The starting design is an antibody Fv set against a rhodanese domain-containing protein from Candidatus Cloacimonadota. Every structure and outcome here is a computed prediction, and none comes from an experiment.

Target sequence: MDREGIINNFTPNEINDYIQTNHNIKDYMIIDLRSPANCRKNRLSNALNINYNDENFEIELEKLDKNRVYLIYCSWDAKSDIASEMMADLGFAKIIRMIGGISAWHKDDFLLEHDE

Starting Fv: VH: EVQLVESGAEVKKPGASVKVSCKASGYTNRDDVIHWVRQAPGQRLEWMGWISTLYGYTKYSQKFQDRVTITRDTSASTAYMELSSLRSEDTAIYYCARADPGDDFDDYYFPKDEFKYWGQGTLVTVSS VL: QSALTQPASVSGSPGQSITISCTGTSSAVFGDSPVSWFQQHPGKAPKLMLYDMVPFSSGVSSRFSGSKSGNTASLTISGLQAEDEADYYCSSVTPNAIVVFGGGTKLTVL

The two are predicted to dock like this:
Amino acid sequence: MDREGIINNFTPNEINDYIQTNHNIKDYMIIDLRSPANCRKNRLSNALNINYNDENFEIELEKLDKNRVYLIYCSWDAKSDIASEMMADLGFAKIIRMIGGISAWHKDDFLLEHDE
Amino acid sequence: EVQLVESGAEVKKPGASVKVSCKASGYTNRDDVIHWVRQAPGQRLEWMGWISTLYGYTKYSQKFQDRVTITRDTSASTAYMELSSLRSEDTAIYYCARADPGDDFDDYYFPKDEFKYWGQGTLVTVSS
Amino acid sequence: QSALTQPASVSGSPGQSITISCTGTSSAVFGDSPVSWFQQHPGKAPKLMLYDMVPFSSGVSSRFSGSKSGNTASLTISGLQAEDEADYYCSSVTPNAIVVFGGGTKLTVL
């Protein structure tokens, strides 16, 4: 399967610009690959948590609509890089991976949601 | 704690292949990322690639991508690096190093994409 | 050529502070990418000292500190000790999870 155009690596600035340009959340999904505890502590707005370390991780990905655009991130890069390759193998149409993960997003002072 | 133990030194002829193993022991996460880094005598570190040990996905250095294959045996907690078409300039110490794709703690202040654990190194000598 | 440029050598006397620079090119952009610093004594595997300008663990002396500005990262060792004599490597990760090492810097403690 050709990866060109399927997996796209965006900086936090490019992710923020994408979100600002695409107001309708039906056009894409944001996936937080971290633990539920980390996701509750902080996350990108409207992020869905699908835990990479869950034994059912691939099964949960298979339940998703593969024709949608997915913005994915983890703490840094390793989980999202592996997950993007897996999602491409599963037939996902377009994956946008945030370079540097939520750590880079936080370092750049972009908005984080928190459970209180 | 976590230890990475590599296979023993190897002597090879030009044109042959070598396969170095890296066994992890101690407490490990469900998935570990194992990197391979080599160092020729008196020279700099060179990254070769990595593998996700649970899922088997790999990434390779452009320099090595045509000659290196990284694999794993999940049941043995072991990663392998095979380098083919050996040349004299491939004489080096080959290290494995562990980068953890993450545990469930708050990790944006203490990230897991790092080389905390290193194997002892495997000397591969390529000579005729 | 290495995409990360380090000086070949630096030297200092016990008790002094020294700084080792690591300058990236467009192929190894520091931007949001973390920079790691490794210490390597002769015959030993490298040891991670700093990740993204902070000591990696409590086992790494607070004498080791890092900074980053533009495409240049710096490792500073204060209160220089004989044991600090080693080779030091910087590294970074590209957006595609490719790892790049600097050429290394030999620190001599006089």

Residues are numbered sequentially along each chain, not by an antibody scheme. Heavy-chain CDR-H2 lies against the target helix bearing Ile82 and Met86, with heavy-chain Lys59 forming a salt bridge to target Asp81. CDR-H1 meets target Tyr52, while CDR-H3 hydrogen-bonds to target Asn38 and Ser75. Light-chain CDR-L3 reaches target Asn9, Arg97 and Ile99. Each variant is compared with the baseline, the best design up to that point.

## Variant 1

Q: Light-chain Asp32 sits near the like charge of target Asp108, and light-chain Asp52 has no stable contact. What does D32N+D52N do?

A: The pair is predicted to be harmless but no better, so the baseline stays. Light-chain Asn32 hydrogen-bonds to target Asp108 and rests on Ala104, while light-chain Asn52 remains unengaged. The apparent repulsion may cost little.

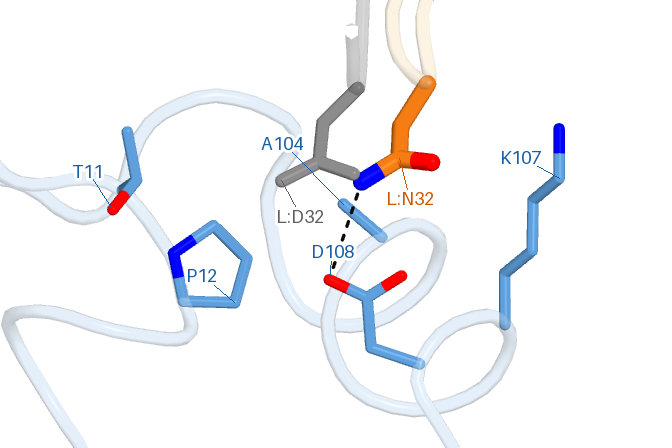
Light-chain D32N near target Ala104 and Asp108, with the old side chain gray, the new one orange and target residues blue. Only one of the repeated predictions is pictured each time, with dashes for its possible hydrogen bonds; a bond that most other predictions lack is treated as absent in the text.

## Variant 2

Q: Neither Pro101 nor Phe110, in heavy-chain CDR-H3, holds a lasting contact. How does P101L+F110A fare?

A: It outperforms the baseline by a wide margin in silico, and both swaps carry forward. Heavy-chain Leu101 lies against target Lys79 and makes backbone hydrogen bonds to it and Asn53, while heavy-chain Ala110 grazes target Trp76. Heavy-chain Asp103 also gains a bond to target Asn53. Replacing proline frees a backbone NH and may let the loop settle, though neither swap is tested alone.

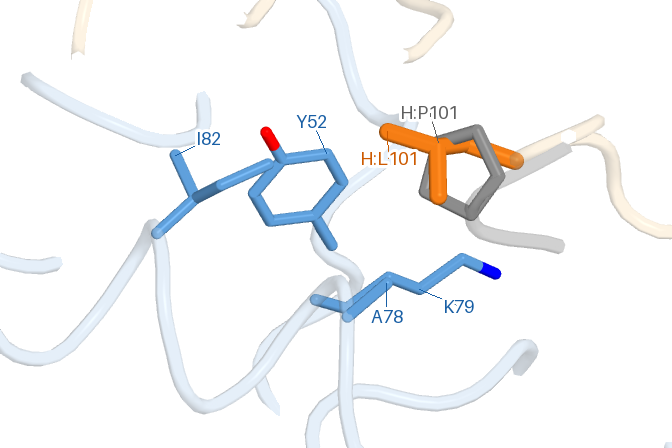
Heavy-chain P101L beside target Tyr52, Ala78, Lys79 and Ile82.

## Variant 3

Q: Heavy-chain Arg30 touches target Glu55 and bonds to its backbone; light-chain Ala97 just brushes target Asp81. What follows from heavy-chain R30T + light-chain A97V?

A: The combination is predicted to be advantageous and becomes the baseline. Heavy-chain Thr30 rests on target Asn53, to which heavy-chain Asp31 gains a backbone bond. Light-chain Val97 meets target Asp77, Ala78 and Asp81, plausibly filling space that alanine leaves empty. Either swap could be responsible.

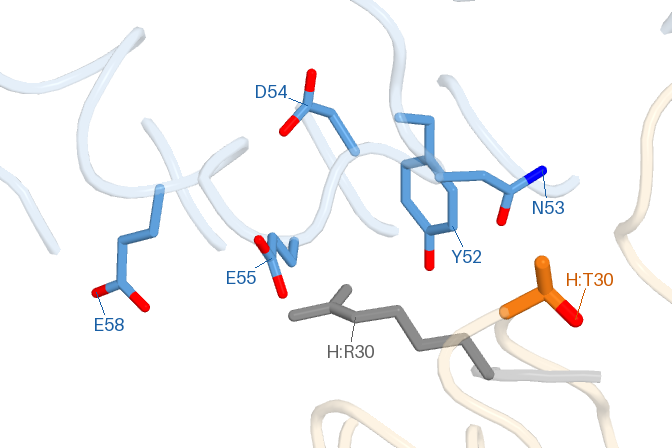
Heavy-chain R30T near target Asn53, Asp54 and Glu55.

## Variant 4

Q: Heavy-chain Tyr55 lies on target Tyr52 and Met86. Light-chain Asp32, still near target Asp108, now touches Lys107 and bonds to it through the backbone. What about heavy-chain Y55V + light-chain D32R?

A: This is predicted to be severely damaging and is dropped. Light-chain Arg32 forms a salt bridge with target Asp108 and touches Pro12, but loses Lys107. Heavy-chain Val55 reaches target Tyr52, Ile82 and Met86. These contacts hardly explain the fall, though valine may cover the hydrophobic patch less well than a ring.

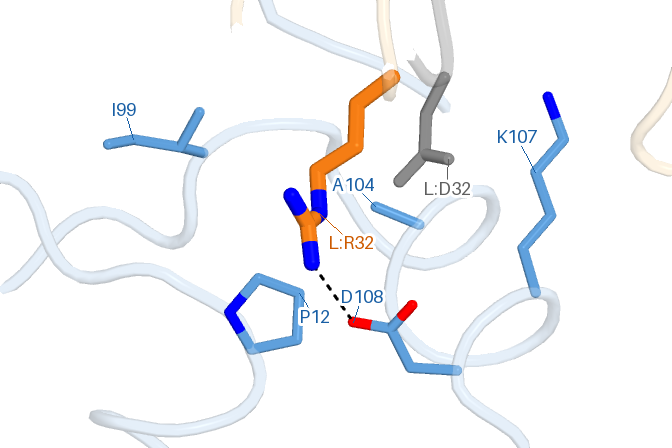
Light-chain D32R among target Pro12, Lys107 and Asp108.

## Variant 5

Q: Heavy-chain Asp31 lies against target Tyr52 and hydrogen-bonds to it and Asn53. Heavy-chain Ser52 only skims target Tyr52 and Ile82. What comes of D31N+S52I?

A: The variant underperforms badly in silico and is discarded. No reliable binding pose emerges, so there are no new contacts to interpret. Asparagine might weaken the hydrogen bonding, or the bulkier isoleucine might crowd the site.

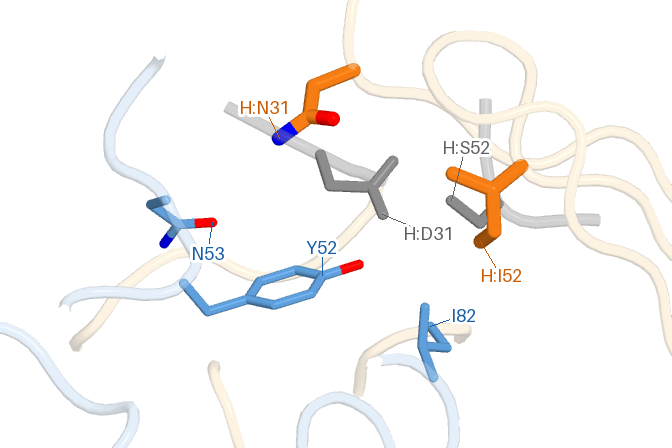
Heavy-chain D31N+S52I with target Tyr52, Asn53 and Ile82.

## Variant 6

Q: Heavy-chain Tyr57 covers target Ile82, Glu85 and Met86 and bonds to Asp89. Heavy-chain Tyr108 touches target Ser103 and bonds to His106. How does Y57R+Y108P compare?

A: Both swaps together are predicted to be tolerated, leaving the baseline in place. Heavy-chain Arg57 keeps the packing and forms a salt bridge with target Asp89, though it nears the like-charged Arg3. Heavy-chain Pro108 scarcely reaches target Arg34 and Ser103. Arginine's long stem and polar tip may stand in for tyrosine.

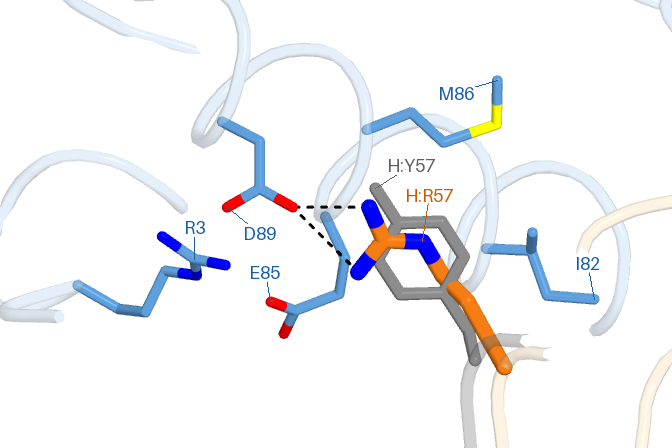
Heavy-chain Y57R with target Arg3, Ile82, Glu85, Met86 and Asp89.

## Variant 7

Q: The same heavy-chain tyrosines, bonded to target Asp89 and His106, now undergo Y57M+Y108K. What happens?

A: The change is predicted to be harmful and is not kept. Heavy-chain Met57 preserves the packing but cannot bond to target Asp89, and heavy-chain Lys108 finds no steady partner. Since tyrosine and arginine both engage that aspartate, its loss is a plausible cause, though the lysine may contribute.

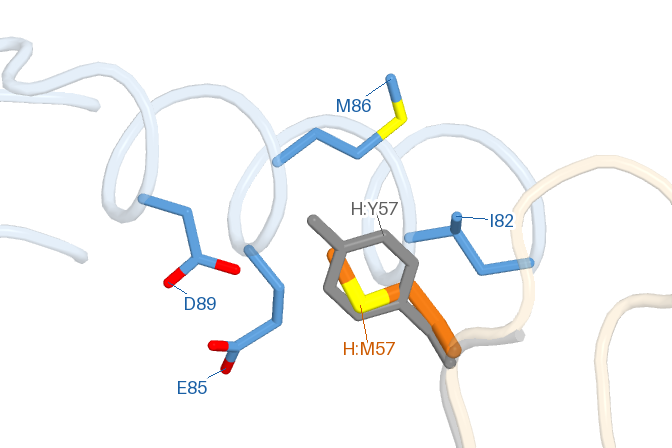
Heavy-chain Y57M against target Ile82, Glu85, Met86 and Asp89.

## Variant 8

Q: Heavy-chain Ala99 and Asp113, in CDR-H3, make no consistent contact. What is the effect of A99Q+D113N?

A: This pair is predicted to be helpful, and both swaps join the baseline. Heavy-chain Gln99 only grazes target Ala78, and heavy-chain Asn113 stays clear. Elsewhere, heavy-chain Tyr55 gains packing on target Phe57 and Ile82 and a bond to the Tyr52 backbone. The benefit may be indirect, through loop shape or reduced negative charge.

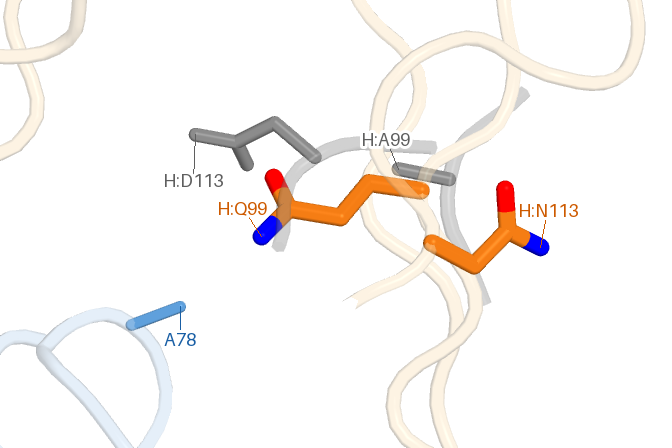
Heavy-chain A99Q+D113N with target Ala78.

## Variant 9

Q: Heavy-chain Thr30 rests on target Asn53, while heavy-chain Asp103 bonds to that residue and touches Ser35. Where does T30L+D103Q lead?

A: It underperforms in silico, so the baseline holds. Neither new side chain keeps a contact, and heavy-chain Asp31 loses target Tyr52 while changing how it bonds to Asn53. The polar network here seems sensitive to one or both swaps.

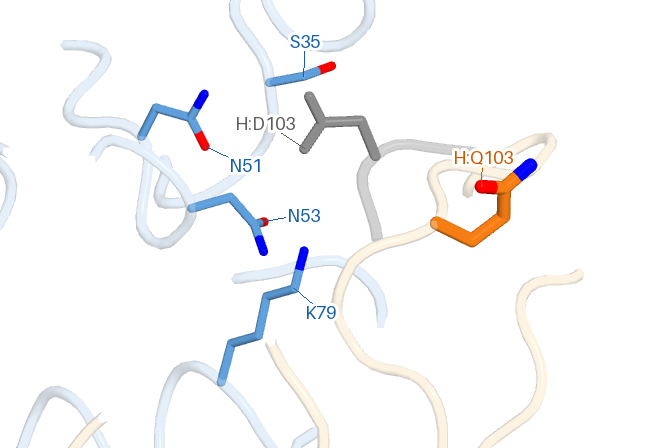
Heavy-chain D103Q near target Ser35, Asn53 and Lys79.

## Variant 10

Q: Heavy-chain Gly102 lightly touches target Asn53 and Lys79, and light-chain Asn96 hydrogen-bonds to target Asn9. What does heavy-chain G102P + light-chain N96H bring?

A: The swaps are predicted to be damaging and are left behind. Heavy-chain Pro102 gains a backbone bond to target Lys79, but light-chain His96 touches target Asn9 without bonding. Heavy-chain Thr30 and Asp31 also shed contacts. The lost bond or a stiffer loop could be the cause.

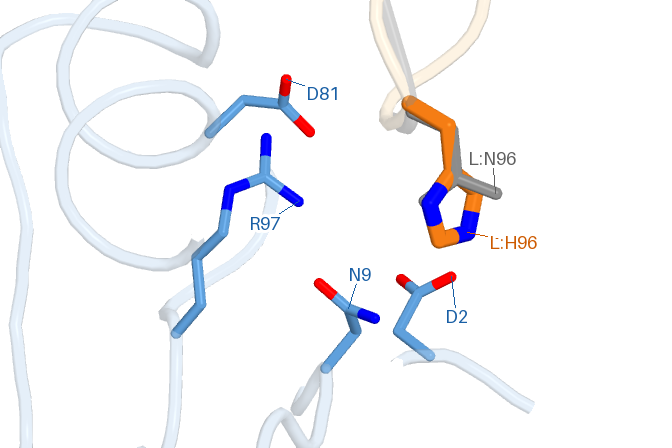
Light-chain N96H near target Asn9, Asp81 and Arg97.

## Variant 11

Q: Heavy-chain Gly102 again skims target Asn53 and Lys79, while light-chain Val97 sits against target Asp77 and Asp81. How does heavy-chain G102Y + light-chain V97A do?

A: In silico it underperforms, and it is set aside. Heavy-chain Tyr102 merely brushes target Asn53, light-chain Ala97 retains only slight contact with target Asp81, and heavy-chain Tyr55 loses part of its hold. This fits a preference for valine, a need for glycine's flexibility, or both.

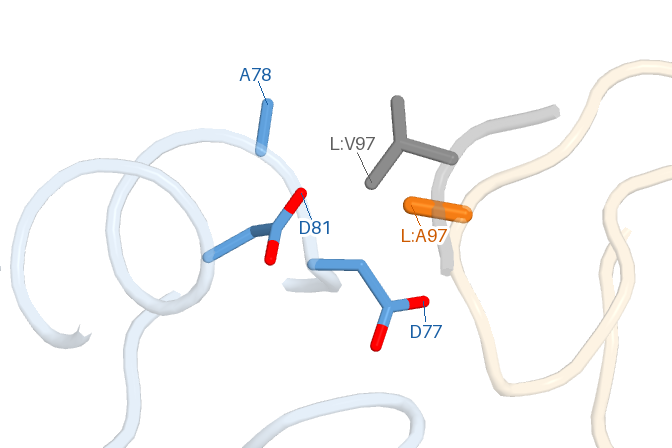
Light-chain V97A beside target Asp77, Ala78 and Asp81.

## Variant 12

Q: Heavy-chain Asp106 forms a salt bridge with target Lys79 and engages Arg34, Ser35 and Asn38. Heavy-chain Asp107 pairs with target Lys41 and makes a backbone bond to Asn38. What results from D106L+D107S?

A: The variant is predicted to be harmful and is not adopted. Both positions disengage, and heavy-chain Asp103 and Phe105 lose their hydrogen bonds too. The acids probably anchor this stretch of CDR-H3 to the target's lysines.

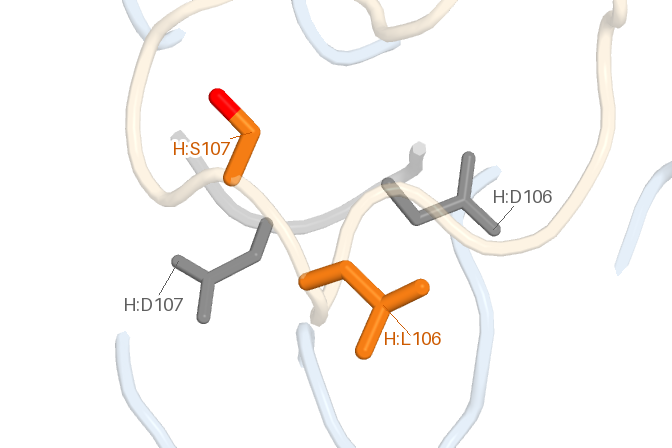
Heavy-chain D106L+D107S, with the old binder laid onto the new pose and no target residue near enough to draw.

## Variant 13

Q: Heavy-chain Thr30 touches target Asn53. Heavy-chain Leu101 lies on target Ala78 and Lys79, with backbone bonds to Asn53 and Lys79. What does T30R+L101F change?

A: It performs about level with the baseline in silico and is not taken up. Heavy-chain Phe101 keeps those bonds and adds target Tyr52 and Ile82, while heavy-chain Arg30 reaches target Asp54 and Glu55. Losses at heavy-chain Asp31 and Tyr55 may offset these gains.

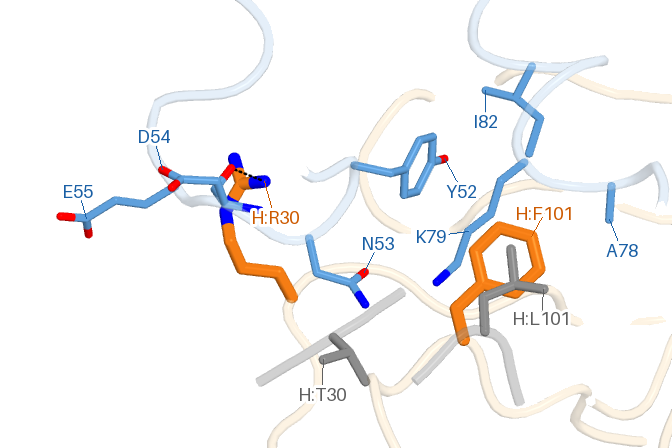
Heavy-chain T30R+L101F near target Tyr52, Asn53, Glu55, Lys79 and Ile82.

## Variant 14

Q: Heavy-chain Tyr108 now spans target Asn42, Ile102, Ser103, His106 and Leu112. Light-chain Tyr51, in the framework, grazes target Trp76. What of heavy-chain Y108L + light-chain Y51V?

A: The pair is predicted to be tolerated, without displacing the baseline. Heavy-chain Leu108 retains target Asn42, Ile102 and His106, and light-chain Val51 loses touch. Together with the earlier proline, this suggests that heavy-chain position 108 does not need a ring like tyrosine's.

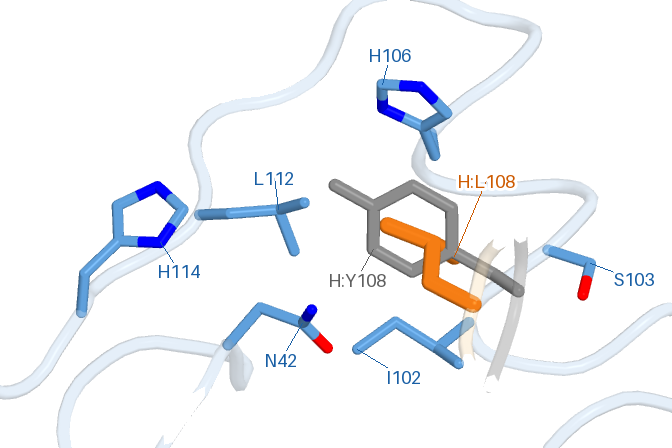
Heavy-chain Y108L among target Asn42, Ile102, His106 and Leu112.

## Variant 15

Q: Heavy-chain Tyr109 brushes target His106, and light-chain Pro34 rests against target Trp76. How does heavy-chain Y109E + light-chain P34V turn out?

A: These swaps are predicted to be harmless, with no gain, and the baseline stands. Neither new residue holds a contact, so the original ones probably contribute little.

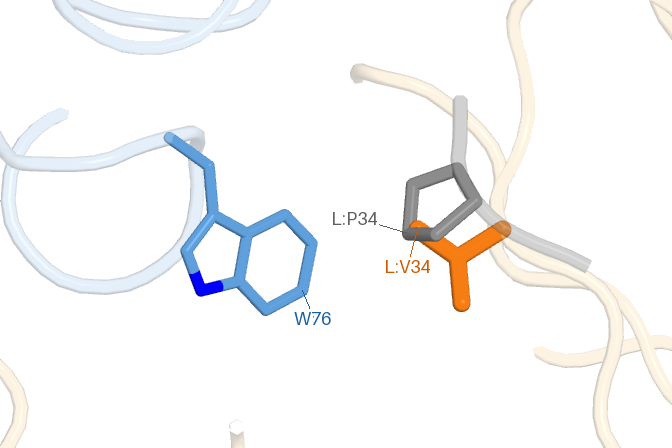
Light-chain P34V beside target Trp76.

## Variant 16

Q: Heavy-chain Tyr55 contacts target Tyr52, Phe57, Ile82 and Met86 and bonds to the Tyr52 backbone. Heavy-chain Leu101 lies on target Ala78 and Lys79 and bonds to Asn53 and Lys79. What does Y55M+L101W yield?

A: It is predicted to be very damaging and is dropped. Heavy-chain Met55 keeps the packing partners but lacks the hydrogen bond. Heavy-chain Trp101 meets target Ala78 and Ile82 but loses Asn53, as do heavy-chain Thr30 and the Asp31 backbone. Tryptophan may be too large, and this drop, like the one with valine, also fits a need for tyrosine at heavy-chain position 55.

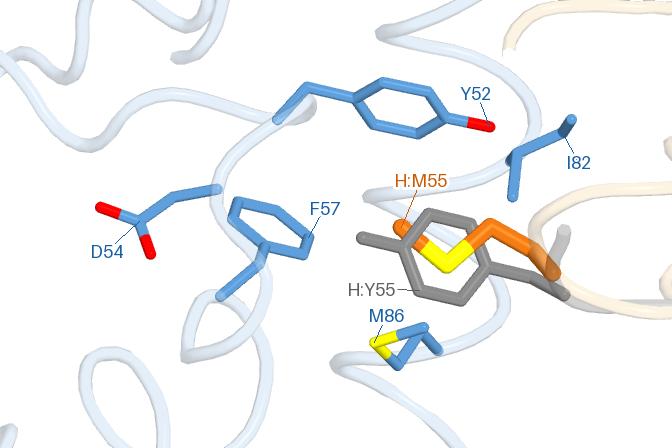
Heavy-chain Y55M with target Tyr52, Phe57, Ile82 and Met86.

## The resulting design

The best design is variant 8, carrying heavy-chain R30T+A99Q+P101L+F110A+D113N and light-chain A97V. It far outperforms the start in silico, with a confidently modelled interface.

Final Fv: VH: EVQLVESGAEVKKPGASVKVSCKASGYTNTDDVIHWVRQAPGQRLEWMGWISTLYGYTKYSQKFQDRVTITRDTSASTAYMELSSLRSEDTAIYYCARQDLGDDFDDYYAPKNEFKYWGQGTLVTVSS VL: QSALTQPASVSGSPGQSITISCTGTSSAVFGDSPVSWFQQHPGKAPKLMLYDMVPFSSGVSSRFSGSKSGNTASLTISGLQAEDEADYYCSSVTPNVIVVFGGGTKLTVL

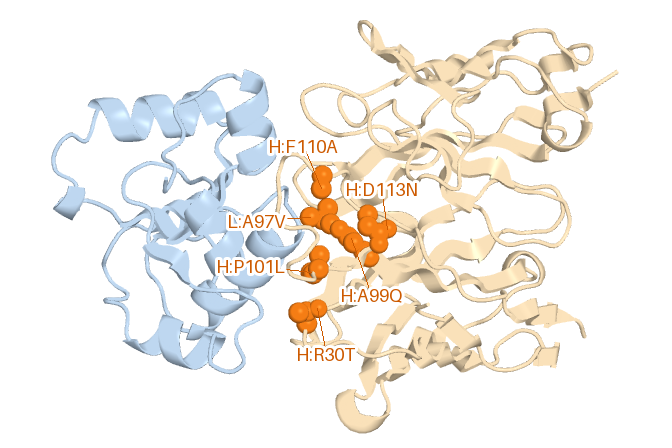
The whole final complex, with the target pale blue, the binder pale orange and side chains that differ from the start as orange spheres.

## What this target wants

Because swaps come in pairs, each preference is an inference. The predictions favor heavy-chain Tyr55 on the hydrophobic patch of target Tyr52, Phe57, Ile82 and Met86. Beside it, heavy-chain position 57 suits tyrosine or arginine, which both pack and reach target Asp89. Heavy-chain Trp50 and Lys59 also engage this helix but go untested.

Around target Asn53 and Lys79, the predictions favor leucine or phenylalanine at heavy-chain position 101, flexible Gly102 and small Ser52. They also favor keeping heavy-chain Asp31 and Asp103 for hydrogen bonds, and Asp106 and Asp107 for the target's lysines. On the light chain, they favor polar Asn96 at target Asn9 and compact Val97 near target Asp77 and Asp81.

Heavy-chain positions 108 and 109 and light-chain positions 34 and 51 look more forgiving, and relieving the charge mismatch at light-chain position 32 brings no predicted gain. The changes to avoid are replacing heavy-chain Tyr55, stripping the CDR-H3 acids that contact the target, and crowding the hydrogen bonds around target Asn53.